# Fitting a minibinder to a plant leucine-rich repeat surface

The surface this binder covers is made mostly of strands and their adjoining loops, with aromatic and aliphatic side chains set among polar ones. It belongs to a leucine-rich repeat-containing N-terminal plant-type domain-containing protein from Solanoideae, and the sequence shown may be just one domain.

Target sequence: MTGTISDEIGHLYNLKNIFMDKNYLTGSIPLTLFNISSLEMLYMNDNKLEGPLLRQVGNLTMLTWFDLSNNYLAGIIPHEVGNLQELKDLPLSYNEFSGSIPIGIFNISSLVTIGLTENHISGNLPSTIGNGLPDVEKIFLGGNNINGVFYLDLSTCQMRA

The 63-residue minibinder has an N-terminal loop followed by three helices.

Starting binder: PPSNNPFKKDEYHNEIAEIIEKMKEEDKKKGIELSDKETAERVAKEYEKYREVAERMVKRLSQ

In silico complex, binder last:
């Protein structure tokens, strides 16, 4: 599958699942996709998507699965990702995200695994990391520019259960 | 619906980093000091399993 994601996808306002992973999709994720508040699963990993992850991602409060890994998504990770309180995993690795990790991610109490490998993330990890993540097992941080995390460090903070 | 481990490439990144560390330690005993980039290039050539991820590392280490 090639081409862009049409903004007309927003007319499918009762969708629960979008499976568009492992294709050759280009262009930006349209704003109208984030109006489909019924979404529970969103797989768009392994494409050529670019541009920002819009803050309206926070409208998708029913998401349990959200995979955007291995694209060319850029800009910051919006703090509204913290609204996605049903997520177990956050696979955002292998993109062009920059800036710091929004602190709200560390309050998605359902998270088990966070993947941020191979982005342009910078800044410091918050000293309170893990306070809001009682179930977290792995945080992949390698291949970024985070202070105290070398590019080729083992890219995980493994929380011993 | 996809059934793959979404963190497989993250795990490969860690495995490659371990291989690179060991290769650099062995090279140092021989008086050879290759960069992380040069060692990652060697991983990409020698390990088909890791080739895609190692090639991305090489590109990033070139910046």
């Amino acid at each position: 599958m090639t081409g862009t994601i049409s903004d007309e996808i927003g007319h499918l306002y009762n969708l629960k699942n979008i499976f568009m992973d492992k294709n050759y999709l280009t262009g930006s994720i349209p704003l109208t996709l984030f109006n489909i508040s019924s979404l529970e699963m969103l797989y768009m990993n392994d494409n050529k998507l670019e541009g920002p992850l819009l803050r309206q991602v926070g409208n998708l409060t029913m998401l349990t699965w959200f995979d955007l890994s291995n694209n060319y998504l850029a800009g910051i990770i919006p703090h509204e990702v913290g609204n996605l309180q049903e997520l177990k995993d956050l696979p955002l690795s292998y993109n062009e995200f920059s800036g710091s990790i929004p602190i709200g991610i560390f309050n998605i109490s359902s998270l088990v695994t966070i993947g941020l490998t191979e982005n342009h993330i910078s800044g410091n990890l918050p000293s309170t990391i893990g306070n809001g993540l009682p179930d977290v097992e792995k945080i992949f941080l390698g291949g970024n520019n985070i202070n105290g995390v070398f590019y080729l460090d083992l890219s995980t903070c493994q929380m011993r259960a | 619906p996809p059934s793959n481990n979404p963190f497989k490439k993250d795990e490969y990144h860690n495995e490659i980093a371990e291989i690179i560390e060991k290769m650099k330690e062995e090279d140092k005993k021989k008086g050879i000091e290759l960069s992380d980039k040069e060692t990652a290039e060697r991983v990409a050539k020698e390990y088909e399993k890791y080739r895609e991820v190692a090639e991305r590392m090489v590109k990033r280490l070139s910046q």

Every structure here, and every effect of a mutation, is computed rather than measured. Each round mutates the baseline, the best binder so far, and is compared with it.

## 1. D36E and L61F

What happens when D36E and L61F enlarge side chains in the second and third helices? Predicted binding is sharply reduced.

In the baseline, the binder's Asp36 rests against the target's Leu152, and Leu61 against the target's Tyr151. Larger side chains may crowd this patch, but the variant cannot be placed reliably. The starting design remains the baseline.

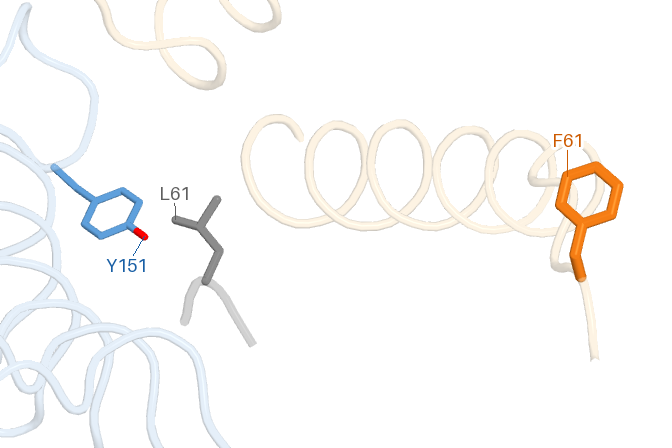
L61F is overlaid on the earlier pose beside the target's Tyr151, with the old side chain gray, the new one orange and target residues blue. Dashes in these pictures mark polar contacts in a single prediction; the description keeps to bonds found in a majority of the models.

## 2. D10Y, E11M and H13T

How does the first helix take D10Y, E11M and H13T? Predicted affinity is far lower, and the mutations are dropped.

The binder's Asp10 hydrogen bonds to the target's Ser93 and Thr117, Glu11 lies against the target's Phe140, and His13 meets the target's Thr117, Glu118 and Gly142. Losing the small carboxylate or the ring could matter, though no dependable pose emerges.

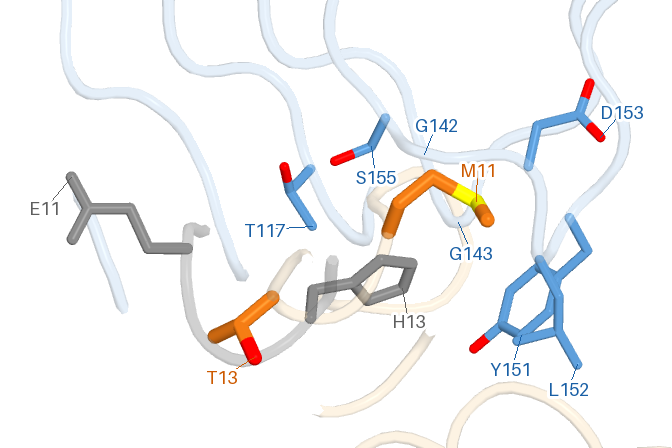
H13T and E11M are overlaid on the earlier pose near the target's Thr117, Gly142 and Leu152.

## 3. N14F and E21K

What do N14F and E21K, both in the first helix, bring? Predicted binding is improved, and this variant becomes the baseline.

The binder's Asn14 touched the target's Leu154, whereas Phe14 settles against the target's Phe140. A ring plausibly suits these nonpolar surroundings better than an amide. Binder position 21 makes no lasting contact with either charge, so the credit cannot be divided.

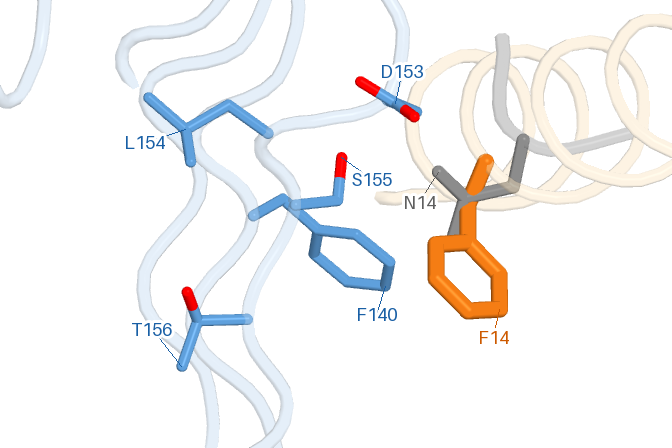
N14F is shown with the target's Phe140 and Leu154.

## 4. F14N, I16T and K21E

Suppose F14N and K21E restore the original residues while I16T joins them in the same helix? Predicted binding is much weaker, so the baseline stands.

The binder's Asn14 only grazes the target's Phe140 and Gln158, and Glu21 sits near the target's Asp153, where like charges may repel. Binder position 16 has no persistent target contact, although threonine could make the helix less stable.

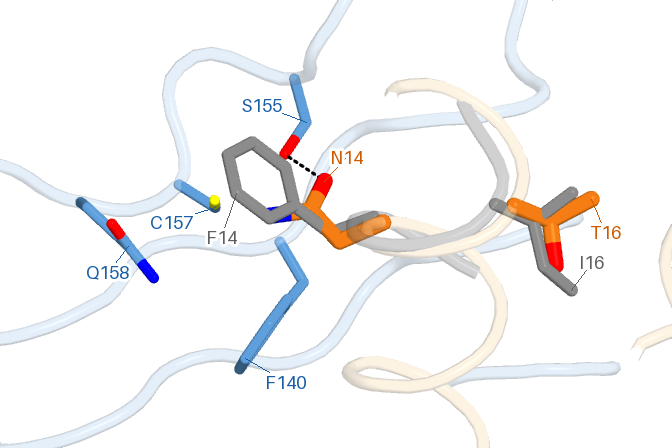
F14N and I16T appear with the target's Phe140, Cys157 and Gln158.

## 5. E11I and A17L

Does the first helix benefit from the hydrophobic pair E11I and A17L? Predicted affinity is much lower, and neither is kept.

The binder's Glu11 forms a salt bridge with the target's Lys138, which isoleucine cannot do. Ala17 just brushes the target's Leu152, and leucine might not fit there. The variant's position is too uncertain to settle this.

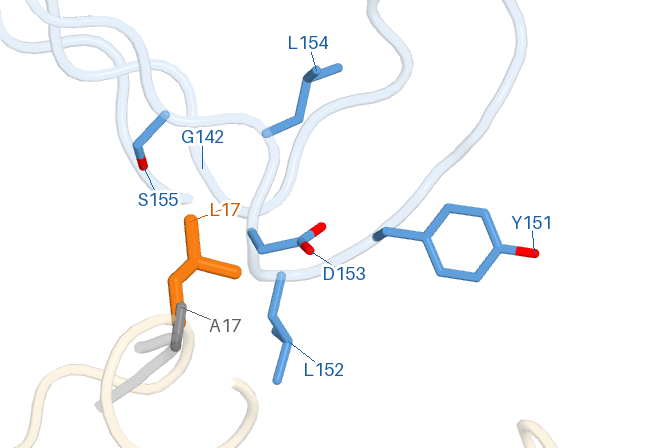
A17L is overlaid on the earlier pose near the target's Tyr151, Leu152 and Leu154.

## 6. P1A and M57H

What follows from P1A at the N-terminus and M57H in the third helix? Predicted binding is greatly reduced, leaving the baseline in place.

The binder's Pro1 hardly reaches the target's Phe19, while Met57 packs against the target's Leu152. A polar ring may suit leucine less than flexible methionine does, but there is no trustworthy pose to check.

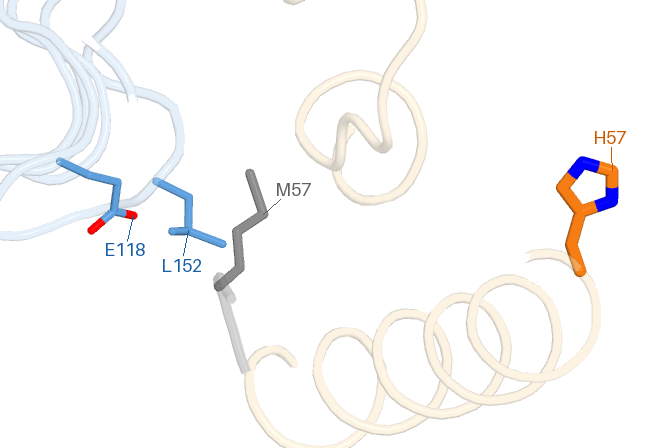
M57H is overlaid on the earlier pose with the target's Glu118 and Leu152.

## 7. P6V, E11L and K21R

How does P6V in the loop fare with E11L and K21R in the first helix? Predicted binding is far weaker, and the set is discarded.

The binder's Pro6 lies against the target's Trp65 and Pro91, and valine would loosen the loop. Leucine again removes the acid that pairs with the target's Lys138, while K21R keeps its charge. With placement unresolved, these explanations stay tentative.

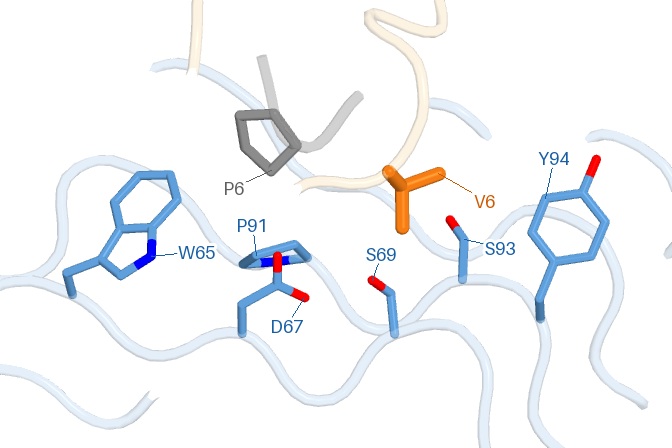
P6V is overlaid on the earlier pose near the target's Trp65 and Pro91.

## 8. S3P, H13F and R56T

What about S3P in the loop, H13F in the first helix and R56T in the third? Predicted affinity is higher, and all three pass into the new baseline.

The binder's Phe13 gives up histidine's hydrogen bond to the target's Glu118. It still packs against the target's Thr117, Glu118 and Gly142, and now also against Gly143, Tyr151, Leu152 and Cys157. Glycines leave room for a flat ring, and the nonpolar neighbours probably help bury it.

The binder's Pro3 reaches the target's Tyr43, a contact serine lacked. Thr56 stays against the target's Tyr94 but loses arginine's hydrogen bond to the target's Asn70, which the binder's Lys9 now engages. Any of these changes may contribute.

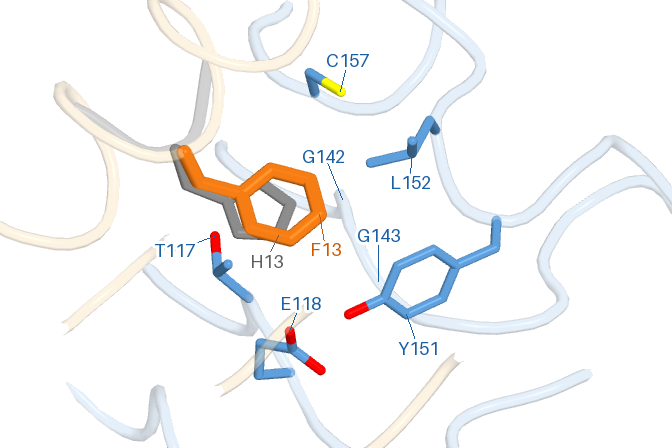
H13F is shown among the target's Thr117, Glu118, Gly142, Gly143, Tyr151, Leu152 and Cys157.

## 9. P3S, F13R and F14N

Where do the polar replacements P3S, F13R and F14N lead? Predicted binding is strongly reduced, and the baseline holds.

The binder's Arg13 gains a salt bridge to the target's Glu118 but leaves the target's Tyr151, Leu152 and Cys157. Asn14 gives up the ring's packing against the target's Leu154, Cys157 and Gln158, and Ser3 lets go of the target's Tyr43. The new charge pair apparently cannot repay so much lost packing.

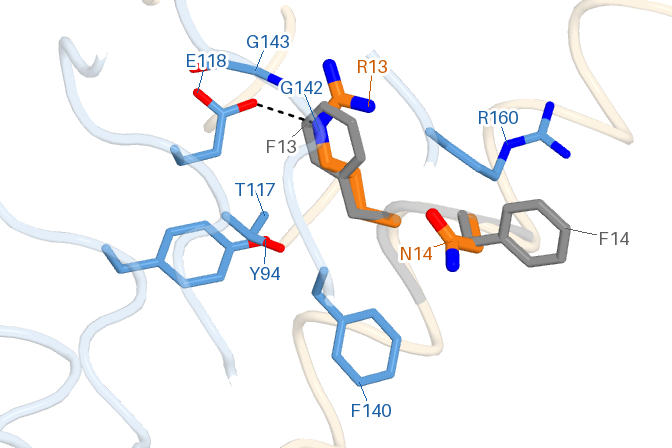
F13R and F14N appear with the target's Thr117, Glu118, Phe140 and Gly142.

## 10. K9E, R60N and L61Q

What if K9E reverses a charge in the first helix while R60N and L61Q alter the third? Predicted affinity is far lower, so none is retained.

The binder's Lys9 hydrogen bonds to the target's Asn70. Arg60 pairs with the target's Glu118 and hydrogen bonds to the backbone of Asn119 and Gly143, a network that short, neutral asparagine is unlikely to match. Glutamine also replaces a nonpolar partner of the target's Tyr151. The variant finds no reliable pose.

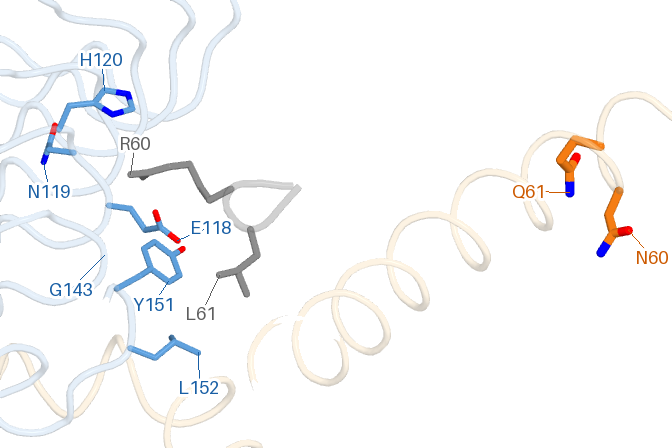
R60N and L61Q are overlaid on the earlier pose near the target's Glu118, Asn119, Gly143 and Tyr151.

## 11. P2N, E11A and A17R

How does P2N in the loop combine with E11A and A17R in the first helix? Predicted binding is weaker, and the baseline stays.

The binder's Asn2 loses proline's contact with the target's Tyr43, and Ala11 cannot bridge to the target's Lys138. Arg17 reaches the target's Phe150, but the binder's Phe13 loses touch with the target's Tyr151 and Leu152. The long arginine may disturb the packing around it.

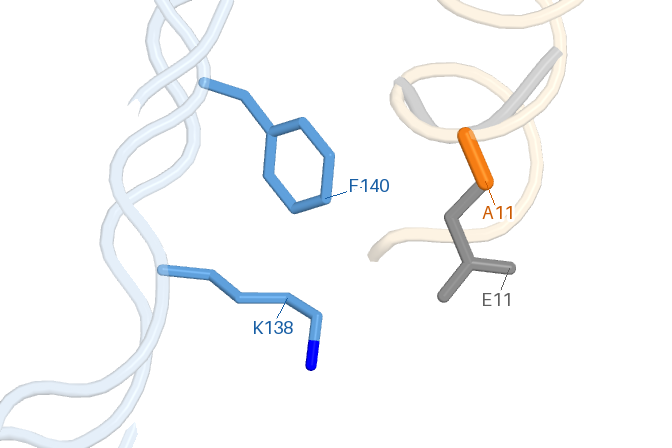
E11A is shown with the target's Lys138 and Phe140.

## 12. P2S, F7M and R60L

What comes of P2S and F7M in the loop, with R60L in the third helix? Predicted binding is heavily reduced, and the variant is set aside.

The binder's Phe7 nestles among the target's Asp89, Leu90, Pro91, Thr113, Gly115 and Phe140, a site methionine may fill less well. Serine removes the proline beside the target's Tyr43, and leucine cannot pair with the target's Glu118. How this variant sits is unclear.

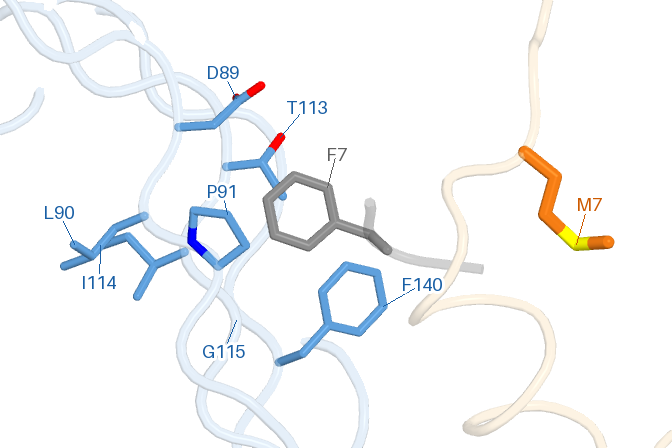
F7M is overlaid on the earlier pose among the target's Asp89, Pro91, Thr113, Gly115 and Phe140.

## 13. P6I, D10L and R60H

How do P6I, D10L and R60H act across the loop and two helices? Predicted affinity is much lower, and the baseline is kept.

Isoleucine replaces the proline touching the target's Pro91. Leucine cannot hydrogen bond to the target's Ser93 and Thr117, and histidine lacks arginine's reach and steady charge for the target's Glu118. Without a credible pose, the cause remains open.

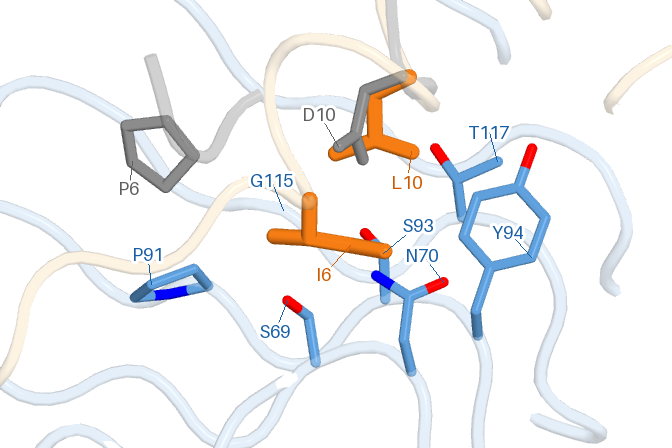
D10L and P6I are overlaid on the earlier pose near the target's Pro91, Ser93 and Thr117.

## 14. F13Y, T39Y and T56R

What results from one mutation per helix, F13Y, T39Y and T56R? Predicted binding is reduced, so these are not adopted.

The binder's Tyr13 hydrogen bonds to the backbone of the target's Gly143 but no longer packs against Tyr151, Leu152 or Cys157. Its hydroxyl may steer the ring away from that patch. Arg56 regains its bond to the target's Asn70 as the binder's Lys9 loses its own, and Tyr39 makes no lasting contact.

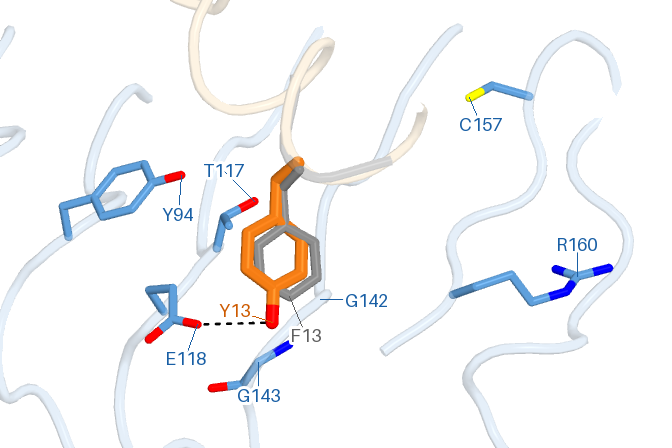
F13Y is shown with the target's Thr117, Glu118, Gly142 and Gly143.

## 15. F7H and R60H

Can histidine serve in both the loop and the third helix, through F7H and R60H? Predicted binding is far weaker, and the baseline carries on.

The binder shifts on the surface. Its His7 hydrogen bonds to the target's Asp89 but loses the target's Leu90 and Gly115. His60 leaves the target's Glu118 for Asn70, Tyr72 and Tyr94. The new hydrogen bonds seem a poor exchange for the original contacts.

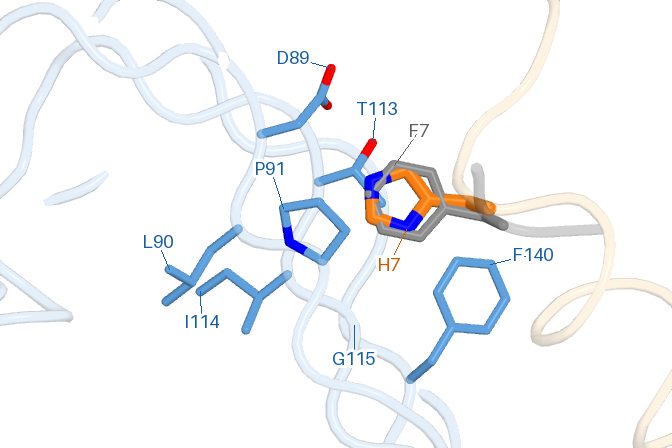
F7H appears among the target's Asp89, Pro91, Thr113 and Phe140.

## 16. F13Y and D36E

What happens when F13Y in the first helix accompanies D36E in the second? Predicted affinity is sharply lower, and both are dropped.

The binder's Phe13 and Asp36 both touch the target's Leu152, so enlarging them may disrupt the same patch. Each mutation has appeared before, but never alone, and this pose is too doubtful to separate them.

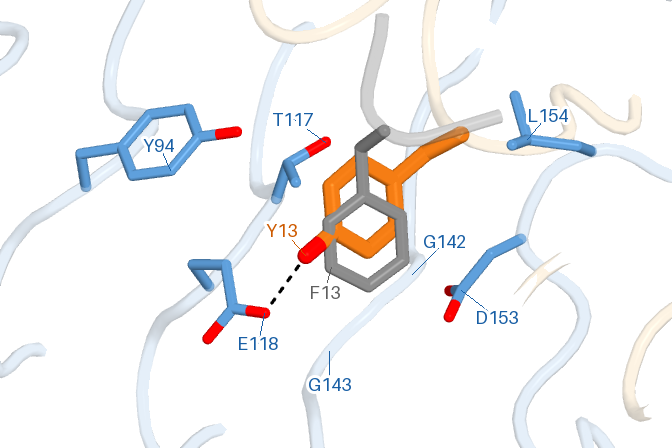
F13Y is shown near the target's Thr117, Glu118, Gly142 and Gly143.

## 17. K9Y and D10N

How do the first-helix neighbours K9Y and D10N fare? Predicted binding is greatly reduced, with no change of baseline.

The binder's Lys9 lies along the target's Asn70 and Tyr94, where a rigid ring may not fit. Asparagine keeps aspartate's size but turns an acceptor into a donor, perhaps upsetting the bonds to the target's Ser93 and Thr117. No dependable structure confirms either idea.

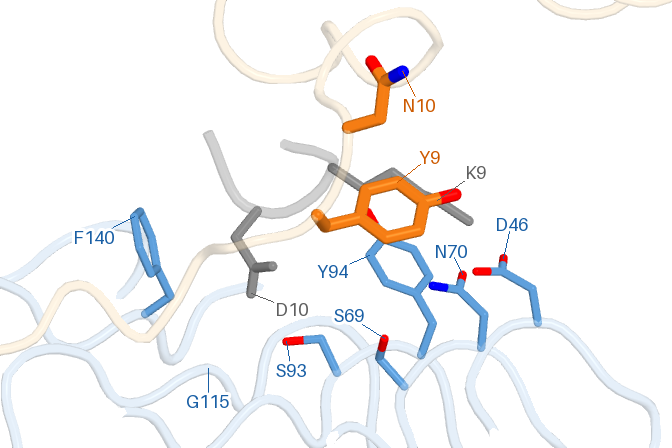
D10N and K9Y are overlaid on the earlier pose near the target's Asn70, Ser93 and Tyr94.

## 18. P2K, P6E and F13R

What do charges do when P2K and P6E enter the loop and F13R the first helix? Predicted binding is much weaker, and the baseline remains.

The lost prolines packed against the target's Tyr43 and Pro91, and the lost ring reached the target's Tyr151, Leu152 and Cys157. Flexible, charged side chains are probably poor substitutes, although the variant's placement is uncertain.

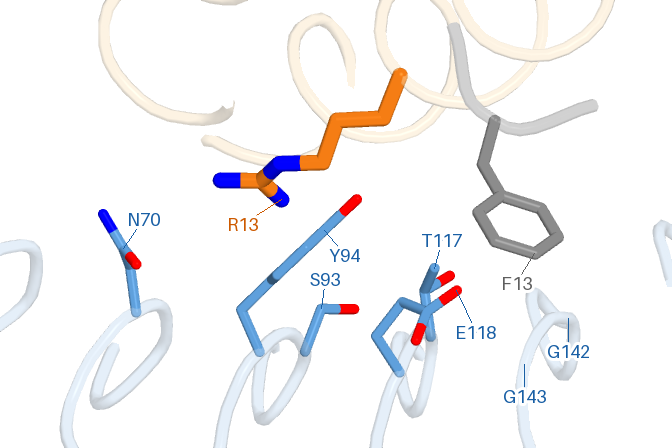
F13R is shown near the target's Thr117, Glu118, Gly142 and Gly143.

## The resulting design

The best design comes from round 8 and carries S3P, H13F, N14F, E21K and R56T. Its predicted binding is far stronger than the starting design's, and its interface is modelled with confidence.

Final binder: PPPNNPFKKDEYFFEIAEIIKKMKEEDKKKGIELSDKETAERVAKEYEKYREVAETMVKRLSQ

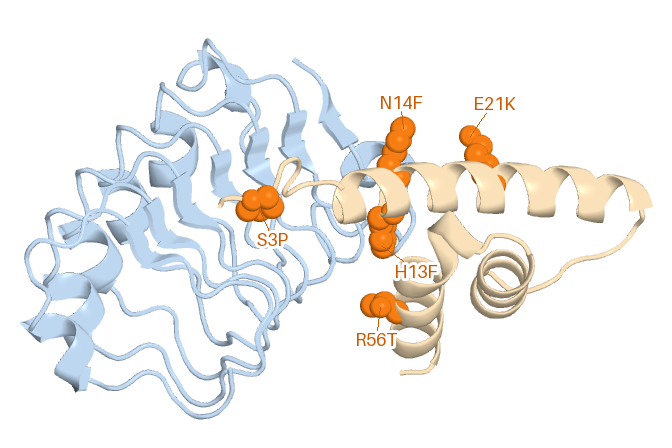
The final complex shows the target in pale blue and the binder in pale orange, with side chains that differ from the start as orange spheres.

## What this target wants

The predictions favor phenylalanine at three binder positions. Phe7 sits among the target's Pro91, Gly115 and Phe140. Phe13 spans the target's Gly142, Gly143, Tyr151, Leu152 and Cys157, and Phe14 covers the target's Leu154, Cys157 and Gln158. Around them, binder prolines at 2, 3 and 6 meet the target's Tyr43 and Pro91, while the binder's Met57 and Leu61 supply nonpolar packing at the target's Tyr151 and Leu152.

The favored polar contacts are specific. They pair the binder's Asp10 with the target's Ser93 and Thr117, its Glu11 with the target's Lys138, and its Lys9 with the target's Asn70. Binder position 60 appears to need arginine's length and charge for the target's Glu118 and nearby backbone.

The predictions argue against trading ring packing for a hydrogen bond or salt bridge, removing these charged partners, replacing the prolines at binder positions 2, 3 and 6, or enlarging binder positions 17 and 36. Because mutations always came in groups, each single-position preference is an inference.